Mutating a nanobody against an HNH nuclease domain-containing protein

An arginine on a target helix sits at the centre of this site, approached by all three CDRs and the framework of the starting nanobody. Around it lie more arginines, a phenylalanine and an alanine, with acidic loop residues, a tyrosine and a proline alongside. The target is an HNH nuclease domain-containing protein from Roseobacteraceae, possibly just one domain of it. Every structure and binding effect here is computed, not measured.

Target sequence: MAQSNEYTTPRWARFKAAIIRRDMGVCQMCGAALVVGRKHHRSAVVDHIRPAVLRPDLFYDPENTRAICKRCHDTDCQRIERRHAGDAEAIARAKSRQHDIGVDGWPL

Starting nanobody (VHH): QVKLEESGGGLVQAGGSLRLSCAASGSISSIVLMGWFRQAPGKEREFVADILASSDSTYYADSVKGRFTIYRDNYKNTVYLQMNSLKPEDTAVYYCNAMLKYPPPDYWGQGTQVTVSS

Modelled complex:
């Protein structure tokens, strides 16, 4: 669901934790160890490869997710999403070009 | 659209073992997480363990780590909870849960009673 409150639900928290464990607590874009349970630029977020606003049917699809750090999410992923606004498949392709980062989202 | 059937509960002495089973049927391709919760009389339902359907990544409540193992049979769409070194405080109704990738509610089994005598 693309509801703004879904991210605060226990259901989302349970799902997010499972994806972080699947990805071994490592940012899938930059390789940094993820921080859990506090605010930090390496804090874990779950990135929707195809953004939830464009593909709400994939919100809980593990194949449409990856664990990344807050820094990668707020910089590289948001840039990719703005560059390809409204085109979920172009966003997905751009995010995957360096395996886990888009062309615009080169790691530092 | 998903039906969950638990089995394997019963009465066992402390230190004993039981294996719970949860067979999923229906629209099972949508299942993201399966797991177990338990509820003792007069207490709130609590998480026990779950497994991510796509990768078999598992997670356990602290109270059961090292004693319980969750695993699944992908061909039968069945999740198992192997419970070893059982204690009287493990006495509860155990519920299977399936989280689907589509919106709520999640699916629950009817529950199976586990009773551990001292």
């Amino acid at each position: 669901m693309a509801q703004s409150n879904e991210y605060t639900t226990p259901r989302w928290a349970r799902f997010k934790a499972a994806i972080i464990r699947r990805d071994m607590g490592v940012c899938q874009m930059c390789g940094a160890a993820l921080v859990v349970g506090r605010k930090h630029h390496r804090s874990a977020v779950v990135d929707h490869i195809r953004p939830a606003v464009l593909r709400p049917d994939l919100f809980y699809d593990p194949e449409n997710t990856r664990a990344i750090c807050k820094r990668c999410h707020d910089t590289d992923c948001q840039r990719i999403e703005r560059r390809h606004a409204g085109d979920a498949e172009a966003i997905a392709r751009a995010k995957s070009r360096q395996h886990d980062i888009g062309v615009d989202g080169w790691p530092l | 659209q998903v039906k969950l059937e638990e089995s394997g509960g019963g009465l066992v002495q402390a230190g004993g073992s039981l294996r719970l089973s949860c067979a999923a049927s229906g629209s099972i391709s949508s299942i993201v997480l399966m797991g177990w919760f338990r509820q003792a009389p007069g207490k709130e339902r609590e998480f026990v363990a779950d497994i991510l359907a796509s990768s078999d990544s598992t997670y356990y409540a602290d109270s059961v780590k090292g004693r319980f193992t969750i695993y699944r049979d992908n061909y039968k769409n069945t999740v198992y909870l192997q419970m070893n070194s059982l204690k009287p405080e493990d006495t509860a109704v155990y519920y299977c849960n399936a989280m689907l990738k589509y919106p709520p509610p999640d699916y629950w089994g009817q529950g199976t009673q586990v009773t551990v005598s001292s």

Numbering runs sequentially along each chain, without an antibody scheme. Each candidate mutates the working design, meaning the best nanobody so far, and is compared with it.

1. Leu33→Glu in CDR1 makes predicted binding much weaker. The leucine lies against target Arg14 and Ala18, whereas the mutant cannot be placed reliably on the target. Glutamate might seem a natural partner for arginine, but this spot probably needs a nonpolar side chain to cover the alanine and the arginine's hydrocarbon stem. Leu33 stays.

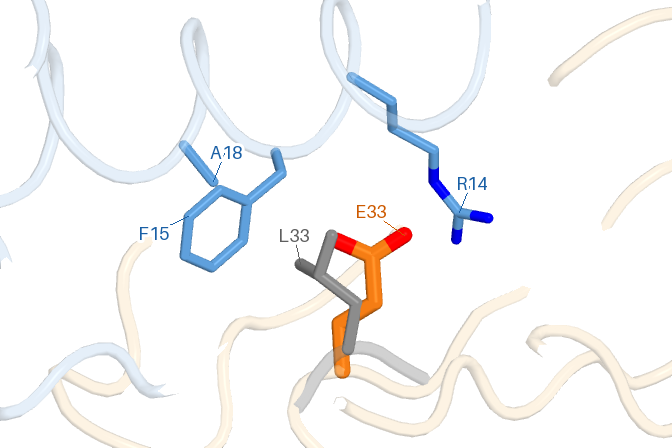
Leu33→Glu overlaid on the earlier pose near target Arg14, Phe15 and Ala18, with the old side chain gray, the new one orange and target residues blue. Each close-up shows one of several predicted models, with close polar atoms joined by dashes; the text goes by what most predictions agree on, which may be fewer bonds.

2. With Met99→Thr in CDR3, the candidate underperforms in silico. Methionine reaches target Arg11 and Arg14, and with threonine no dependable complex emerges. A short, branched, partly polar side chain probably cannot span the same space, so the working design keeps methionine.

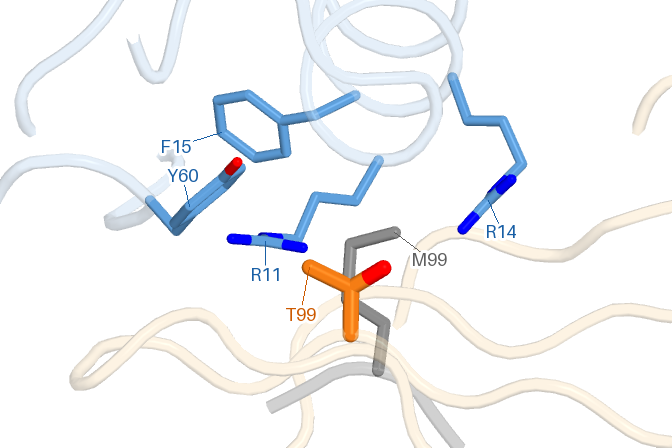
Met99→Thr with target Arg11, Arg14, Phe15 and Tyr60.

3. Met99→Phe is expected to give a stronger binder. Phenylalanine keeps the contacts with target Arg11 and Arg14 and adds Phe15 and Tyr60, linking the helical and loop parts of the site. A flat aromatic ring suits both arginine side chains and other rings, which plausibly explains the gain. This becomes the working design.

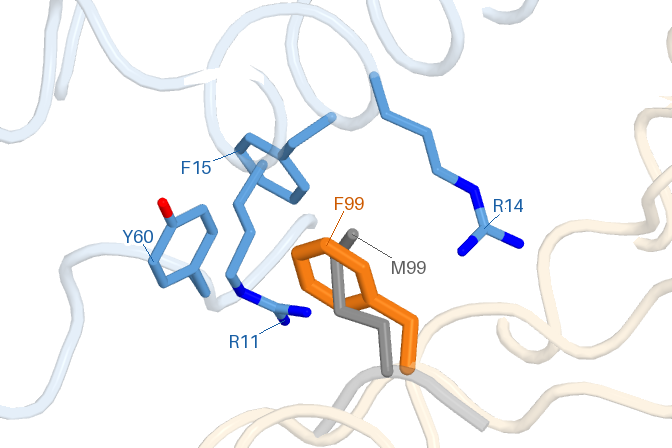
Met99→Phe among target Arg11, Arg14, Phe15 and Tyr60.

4. After Phe99→Ile, the modelled interaction gets much weaker. The ring's contacts with the target's arginines and aromatics give way to an uncertain binding arrangement. Isoleucine is strongly hydrophobic but branches next to the backbone, suggesting that reach and shape matter here as well as greasiness. Phe99 remains.

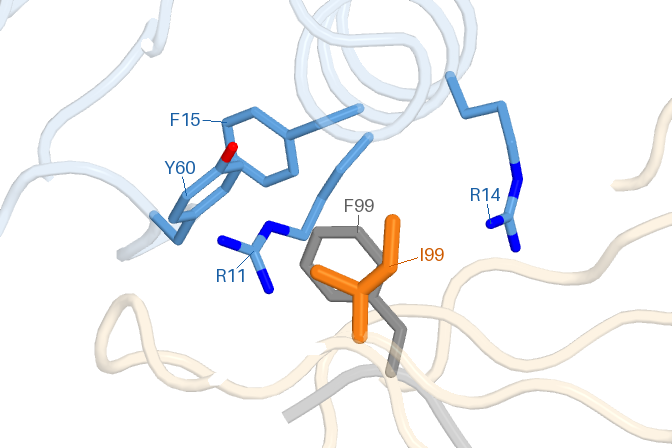
Phe99→Ile beside target Arg11, Arg14, Phe15 and Tyr60.

5. Combining Ser54→Thr in CDR2 with Phe99→Thr, this candidate underperforms badly in silico. Ser54 only grazes target Pro62 and Glu63, while Phe99 is central, and the double mutant has no trustworthy placement. Threonine's earlier showing at 99 makes it the likelier cause, though the effect of Ser54→Thr is not isolated. Neither is kept.

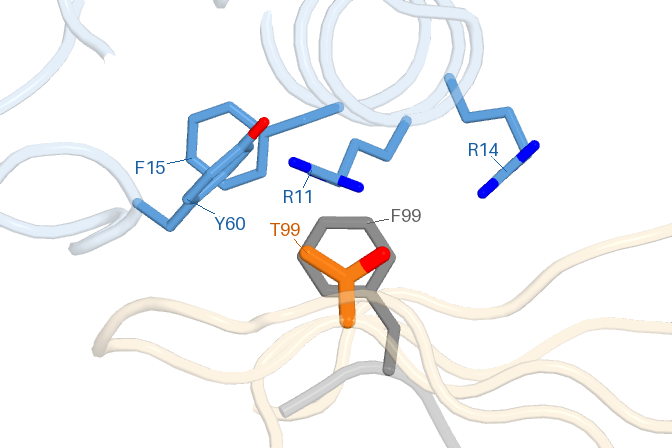
Phe99→Thr with target Arg11, Arg14, Phe15 and Tyr60 around it.

6. Predicted binding is far weaker with Phe99→Ala, and the nanobody's position on the target becomes uncertain. Trimming the ring to a methyl group presumably leaves a gap among target Arg11, Arg14, Phe15 and Tyr60. The mutation is dropped.

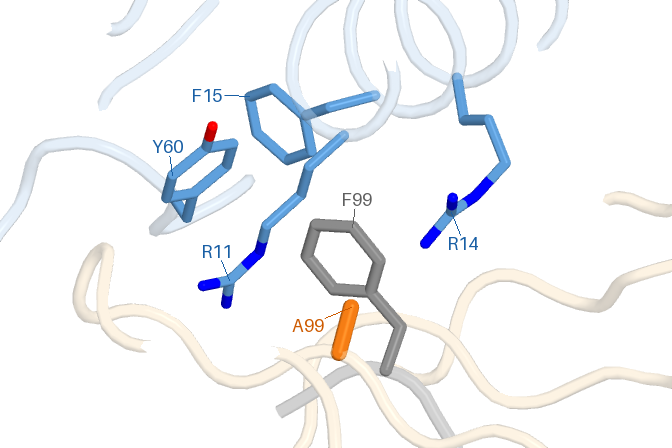
Phe99→Ala near target Arg11, Arg14, Phe15 and Tyr60.

7. Leu52→Glu in CDR2 is expected to make a much weaker binder. Leucine rests against target Arg22, and the glutamate variant yields no reliable complex in which to look for a salt bridge. As at binder position 33, the useful feature seems to be nonpolar contact, which an opposite charge does not replace. Leu52 stays.

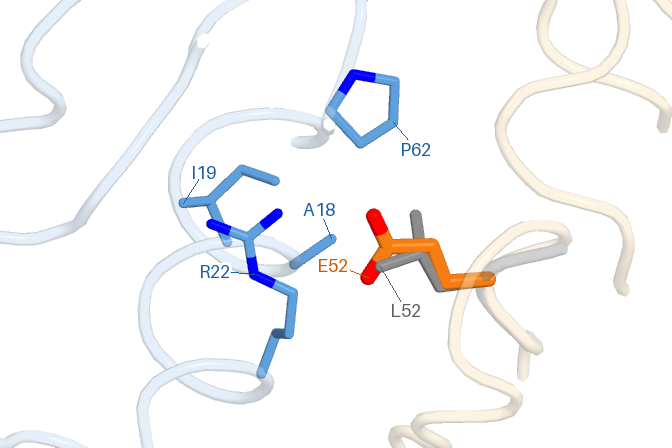
Leu52→Glu overlaid on the earlier pose, with target Ala18, Ile19, Arg22 and Pro62.

8. Phe99→Pro and Tyr102→Trp, both in CDR3, together make the modelled interaction far weaker. Beforehand, Phe99 fills its pocket and Tyr102 brushes target Asp57; afterwards, the fit is unresolved. Proline removes the ring and constrains the backbone, which could be enough, but the tryptophan cannot be judged separately. Both are discarded.

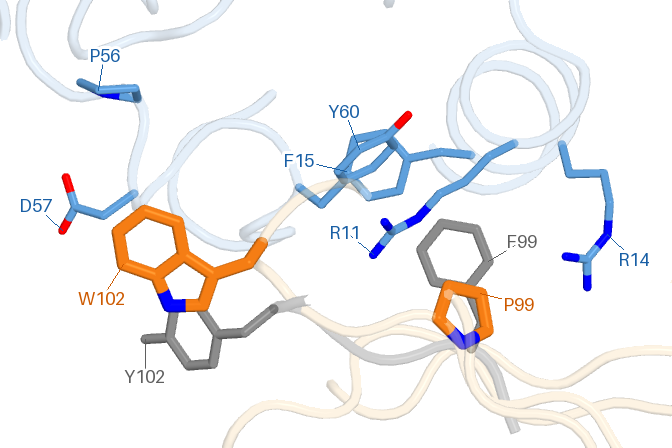
Phe99→Pro and Tyr102→Trp with target Arg11, Arg14, Phe15, Pro56, Asp57 and Tyr60.

9. The candidate carrying Leu33→Phe in CDR1 and Ser57→Tyr in CDR2 is expected to be a far weaker binder. Leu33 sits snugly by target Arg14 and Ala18, and binder Ser57 just skims Arg21 and Arg22. With both enlarged, no convincing complex forms. Either ring could crowd the target's helical face, so the blame cannot be assigned, and neither is retained.

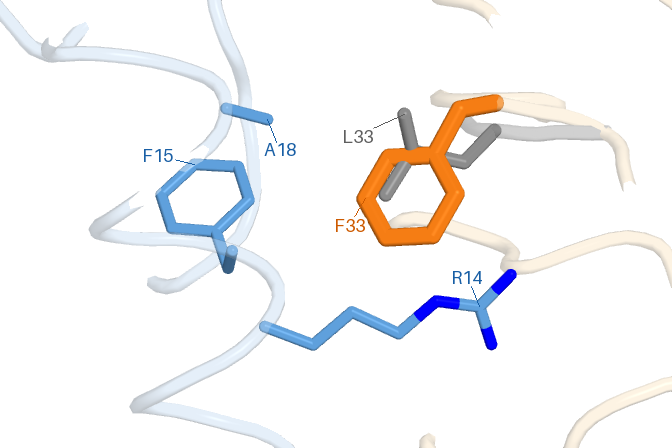
Leu33→Phe next to target Arg14, Phe15 and Ala18.

10. Ser57→Val makes predicted binding much stronger. Where the binder's serine makes only glancing contact with target Arg21 and Arg22, valine settles against Arg21. A compact hydrophobic group probably covers the arginine's stem better than a hydroxyl does, while leaving its charged tip available. Val57 joins the working design.

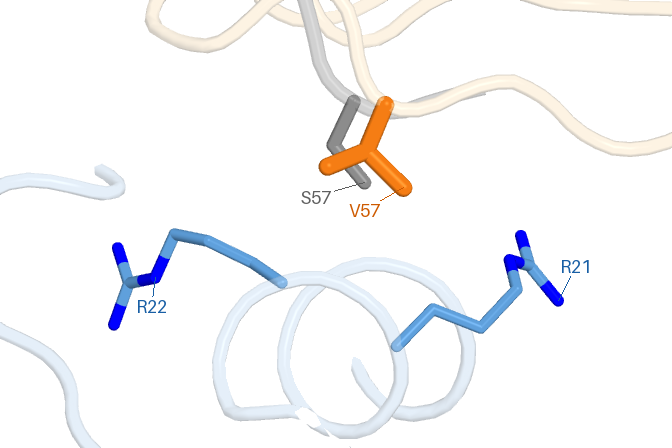
Ser57→Val beside target Arg21 and Arg22.

11. With Ala53→Val in CDR2 and Pro105→Glu in CDR3, the candidate outperforms the working design in silico. Position 53 has no lasting target contact before or after. Pro105 only skirts target Arg11, whereas Glu105 hydrogen-bonds to it through the backbone. Binder Pro104 also meets target Tyr60, and binder Asp50 recovers the salt bridge to Arg21 seen in the starting design. Replacing proline may let the loop settle closer, but neither mutation is tested alone. Both are carried forward.

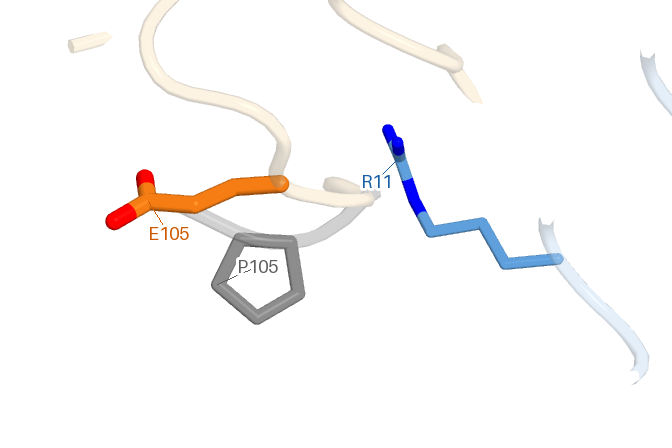
Pro105→Glu next to target Arg11.

12. The modelled interaction gets weaker with Tyr59→Asp in CDR2. Tyrosine leans on target Arg21; aspartate stays in contact and adds a salt bridge, but the bridge from binder Asp50 to that same arginine disappears. The mutation may simply trade one ion pair for another while giving up a broad aromatic surface. Tyr59 is retained.

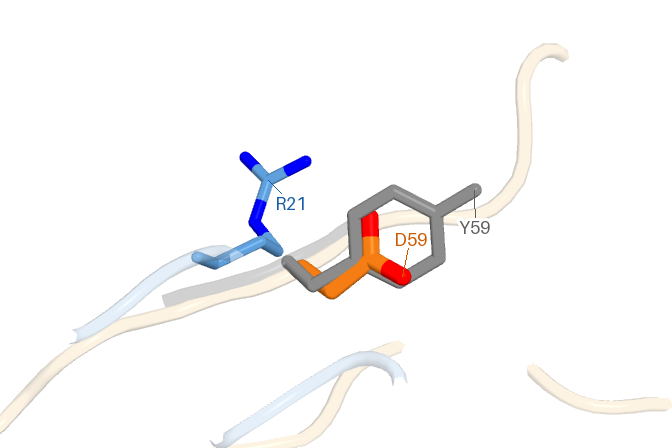
Tyr59→Asp beside target Arg21.

13. Phe99→Asp underperforms by a wide margin in silico and leaves no credible bound arrangement. Although target Arg11 and Arg14 border this position, so do Phe15 and Tyr60. A short carboxylate would probably be costly to strip of water there and could not fill the ring's space. The phenylalanine stays.

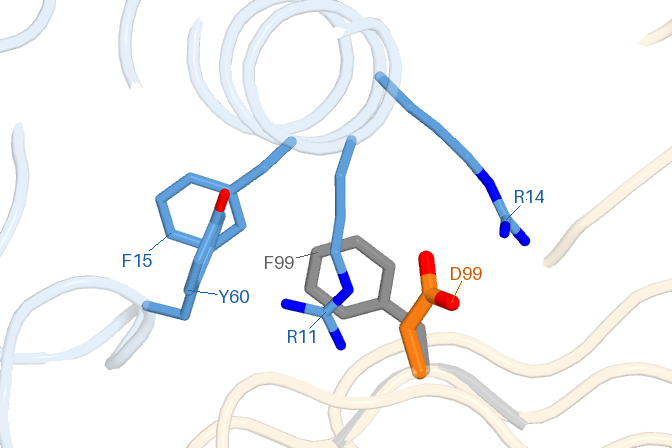
Phe99→Asp overlaid on the earlier pose among target Arg11, Arg14, Phe15 and Tyr60.

14. With Leu52→Gly, predicted binding is much weaker. The side chain that meets target Arg22 is gone, and the nanobody can no longer be positioned with confidence. Glycine may also loosen CDR2, but the simplest reading of this and the glutamate result is that leucine's nonpolar bulk matters. The working design is unchanged.

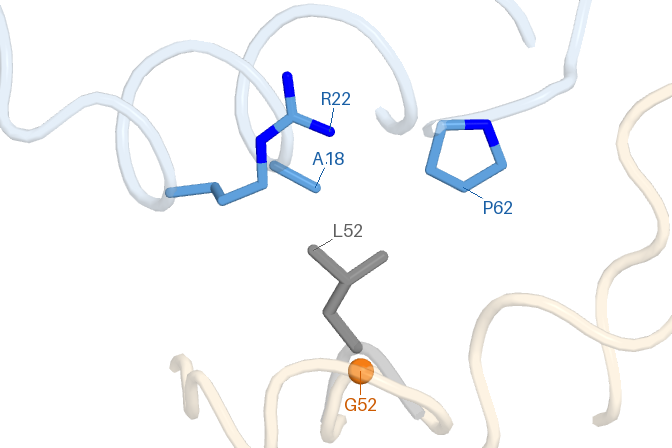
Leu52→Gly overlaid on the earlier pose near target Ala18, Arg22 and Pro62.

15. Asn97→Leu plus Asp106→Tyr, at opposite ends of CDR3, is expected to produce a much weaker binder. Asn97 hydrogen-bonds to target Arg14, and Asp106 forms salt bridges with Arg11 and Arg14. The mutant's placement is unreliable, plausibly because both arginines lose polar partners, though the two effects cannot be separated. Neither mutation goes forward.

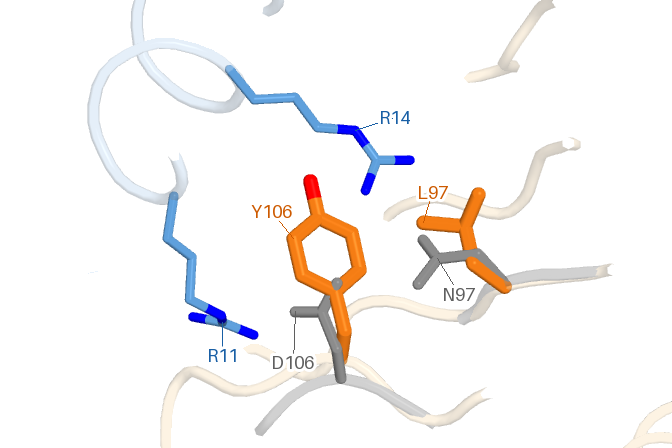
Asn97→Leu and Asp106→Tyr overlaid on the earlier pose, with target Arg11 and Arg14.

16. Lys101→Tyr in CDR3 makes the modelled interaction much weaker. Both side chains touch target Tyr60 and Asp61, but only lysine forms a salt bridge with Asp61. Binder Phe99 also slips away from target Arg14 and Phe15, and binder Asp50 loses its bridge to Arg21. This acidic edge of the site seems to favor a positive charge, and Lys101 stays.

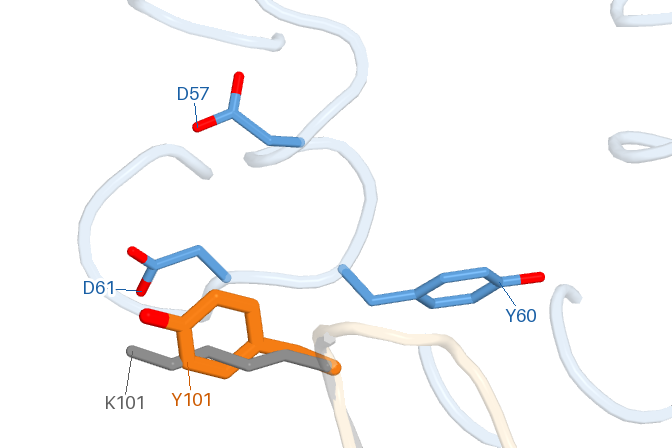
Lys101→Tyr with target Asp57, Tyr60 and Asp61.

17. Predicted binding is essentially unchanged by Thr58→Ile in CDR2. Either residue only brushes target Arg21. Elsewhere, binder Leu52 gains contact with target Ala18, and binder Pro104 meets Arg11 and hydrogen-bonds to it through the backbone. The same Phe99 and Asp50 contacts vanish as with Lys101→Tyr, so either the gains compensate or those losses alone explain little. The working design keeps Thr58.

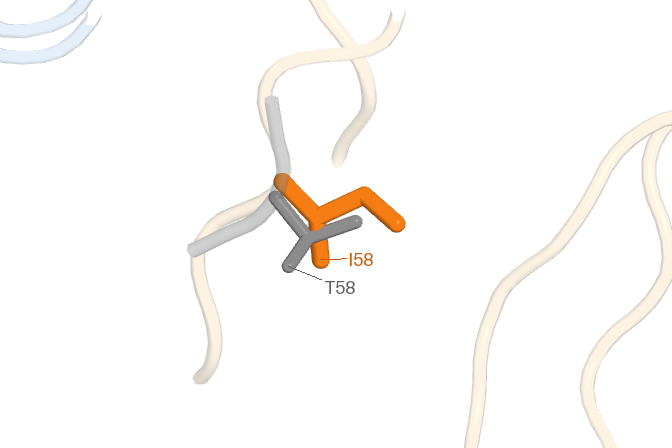
Thr58→Ile, with no target residue close enough to be drawn.

18. Phe99→Leu is expected to yield a far weaker binder. Leucine still reaches target Arg11 and Tyr60 but misses Arg14 and Phe15. Arg11 also loses its backbone hydrogen bonds with binder Leu100 and Glu105 and its salt bridge with binder Asp106. The ring therefore seems to both fill the pocket and hold the surrounding CDR3 in place. It is kept.

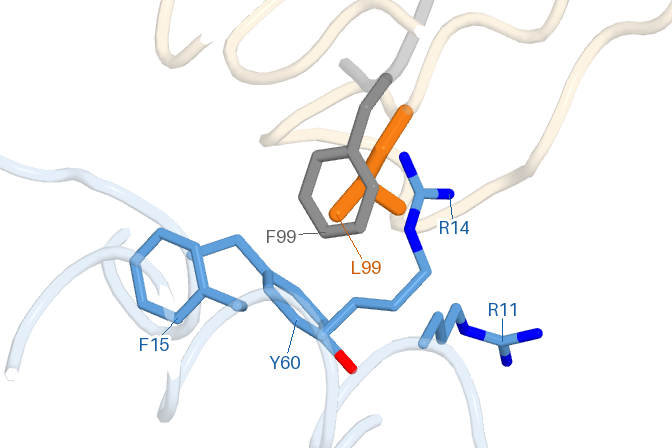
Phe99→Leu among target Arg11, Arg14, Phe15 and Tyr60.

19. With Asn97→Tyr, the candidate underperforms in silico. Tyrosine preserves the hydrogen bond to target Arg14 and also lies against it. However, Arg14 loses contact with binder Leu33 and Phe99, along with its salt bridge to binder Asp50. The larger side chain probably displaces an arginine that is already well surrounded, so Asn97 remains.

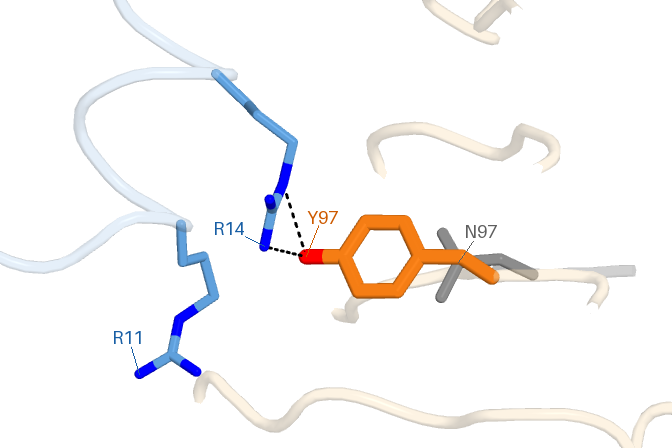
Asn97→Tyr beside target Arg11 and Arg14.

The best design overall is candidate 11, carrying Ala53→Val, Ser57→Val, Met99→Phe and Pro105→Glu. Its predicted binding is much stronger than that of the starting nanobody, and its interface is modelled with confidence.

Final sequence: QVKLEESGGGLVQAGGSLRLSCAASGSISSIVLMGWFRQAPGKEREFVADILVSSDVTYYADSVKGRFTIYRDNYKNTVYLQMNSLKPEDTAVYYCNAFLKYPPEDYWGQGTQVTVSS

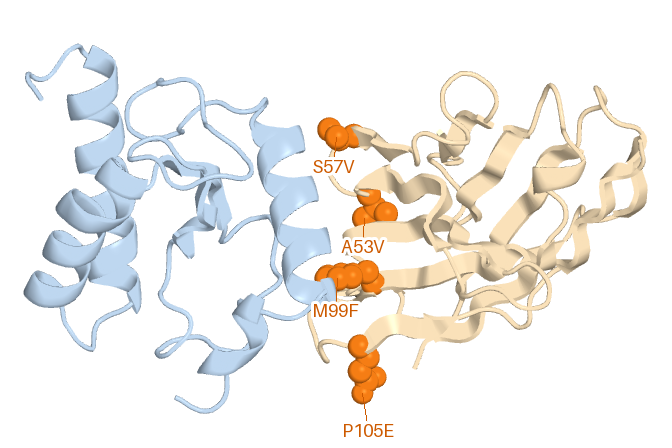
The whole final complex, with the target pale blue, the nanobody pale orange and the side chains that differ from the start as orange spheres.

For this target, the predictions favor an aromatic ring at binder position 99, set among target Arg11, Arg14, Phe15 and Tyr60. Phenylalanine beats methionine there, and the smaller, aliphatic or acidic replacements all fare poorly. They also favor moderately sized hydrophobic side chains along the helical face: binder Leu33 at target Arg14 and Ala18, Leu52 at Arg22, and Val57 at Arg21, with Tyr59 beside that same arginine.

Polar partners complete the favored interface. Binder Asp50 pairs with target Arg14 and Arg21, Asp106 with Arg11 and Arg14, and Lys101 with Asp61. The compact Asn97 hydrogen-bonds to Arg14, while the CDR3 backbone engages Arg11. Val53 and Glu105 are supported only as a pair.

The predictions argue against crowding target Arg14, removing the binder's positive charge at 101 or stripping the side chain from 52. Above all, they discourage adding acids just because the target is rich in arginine: at binder positions 33, 52, 59 and 99, trading a nonpolar or aromatic contact for a carboxylate weakens modelled binding every time.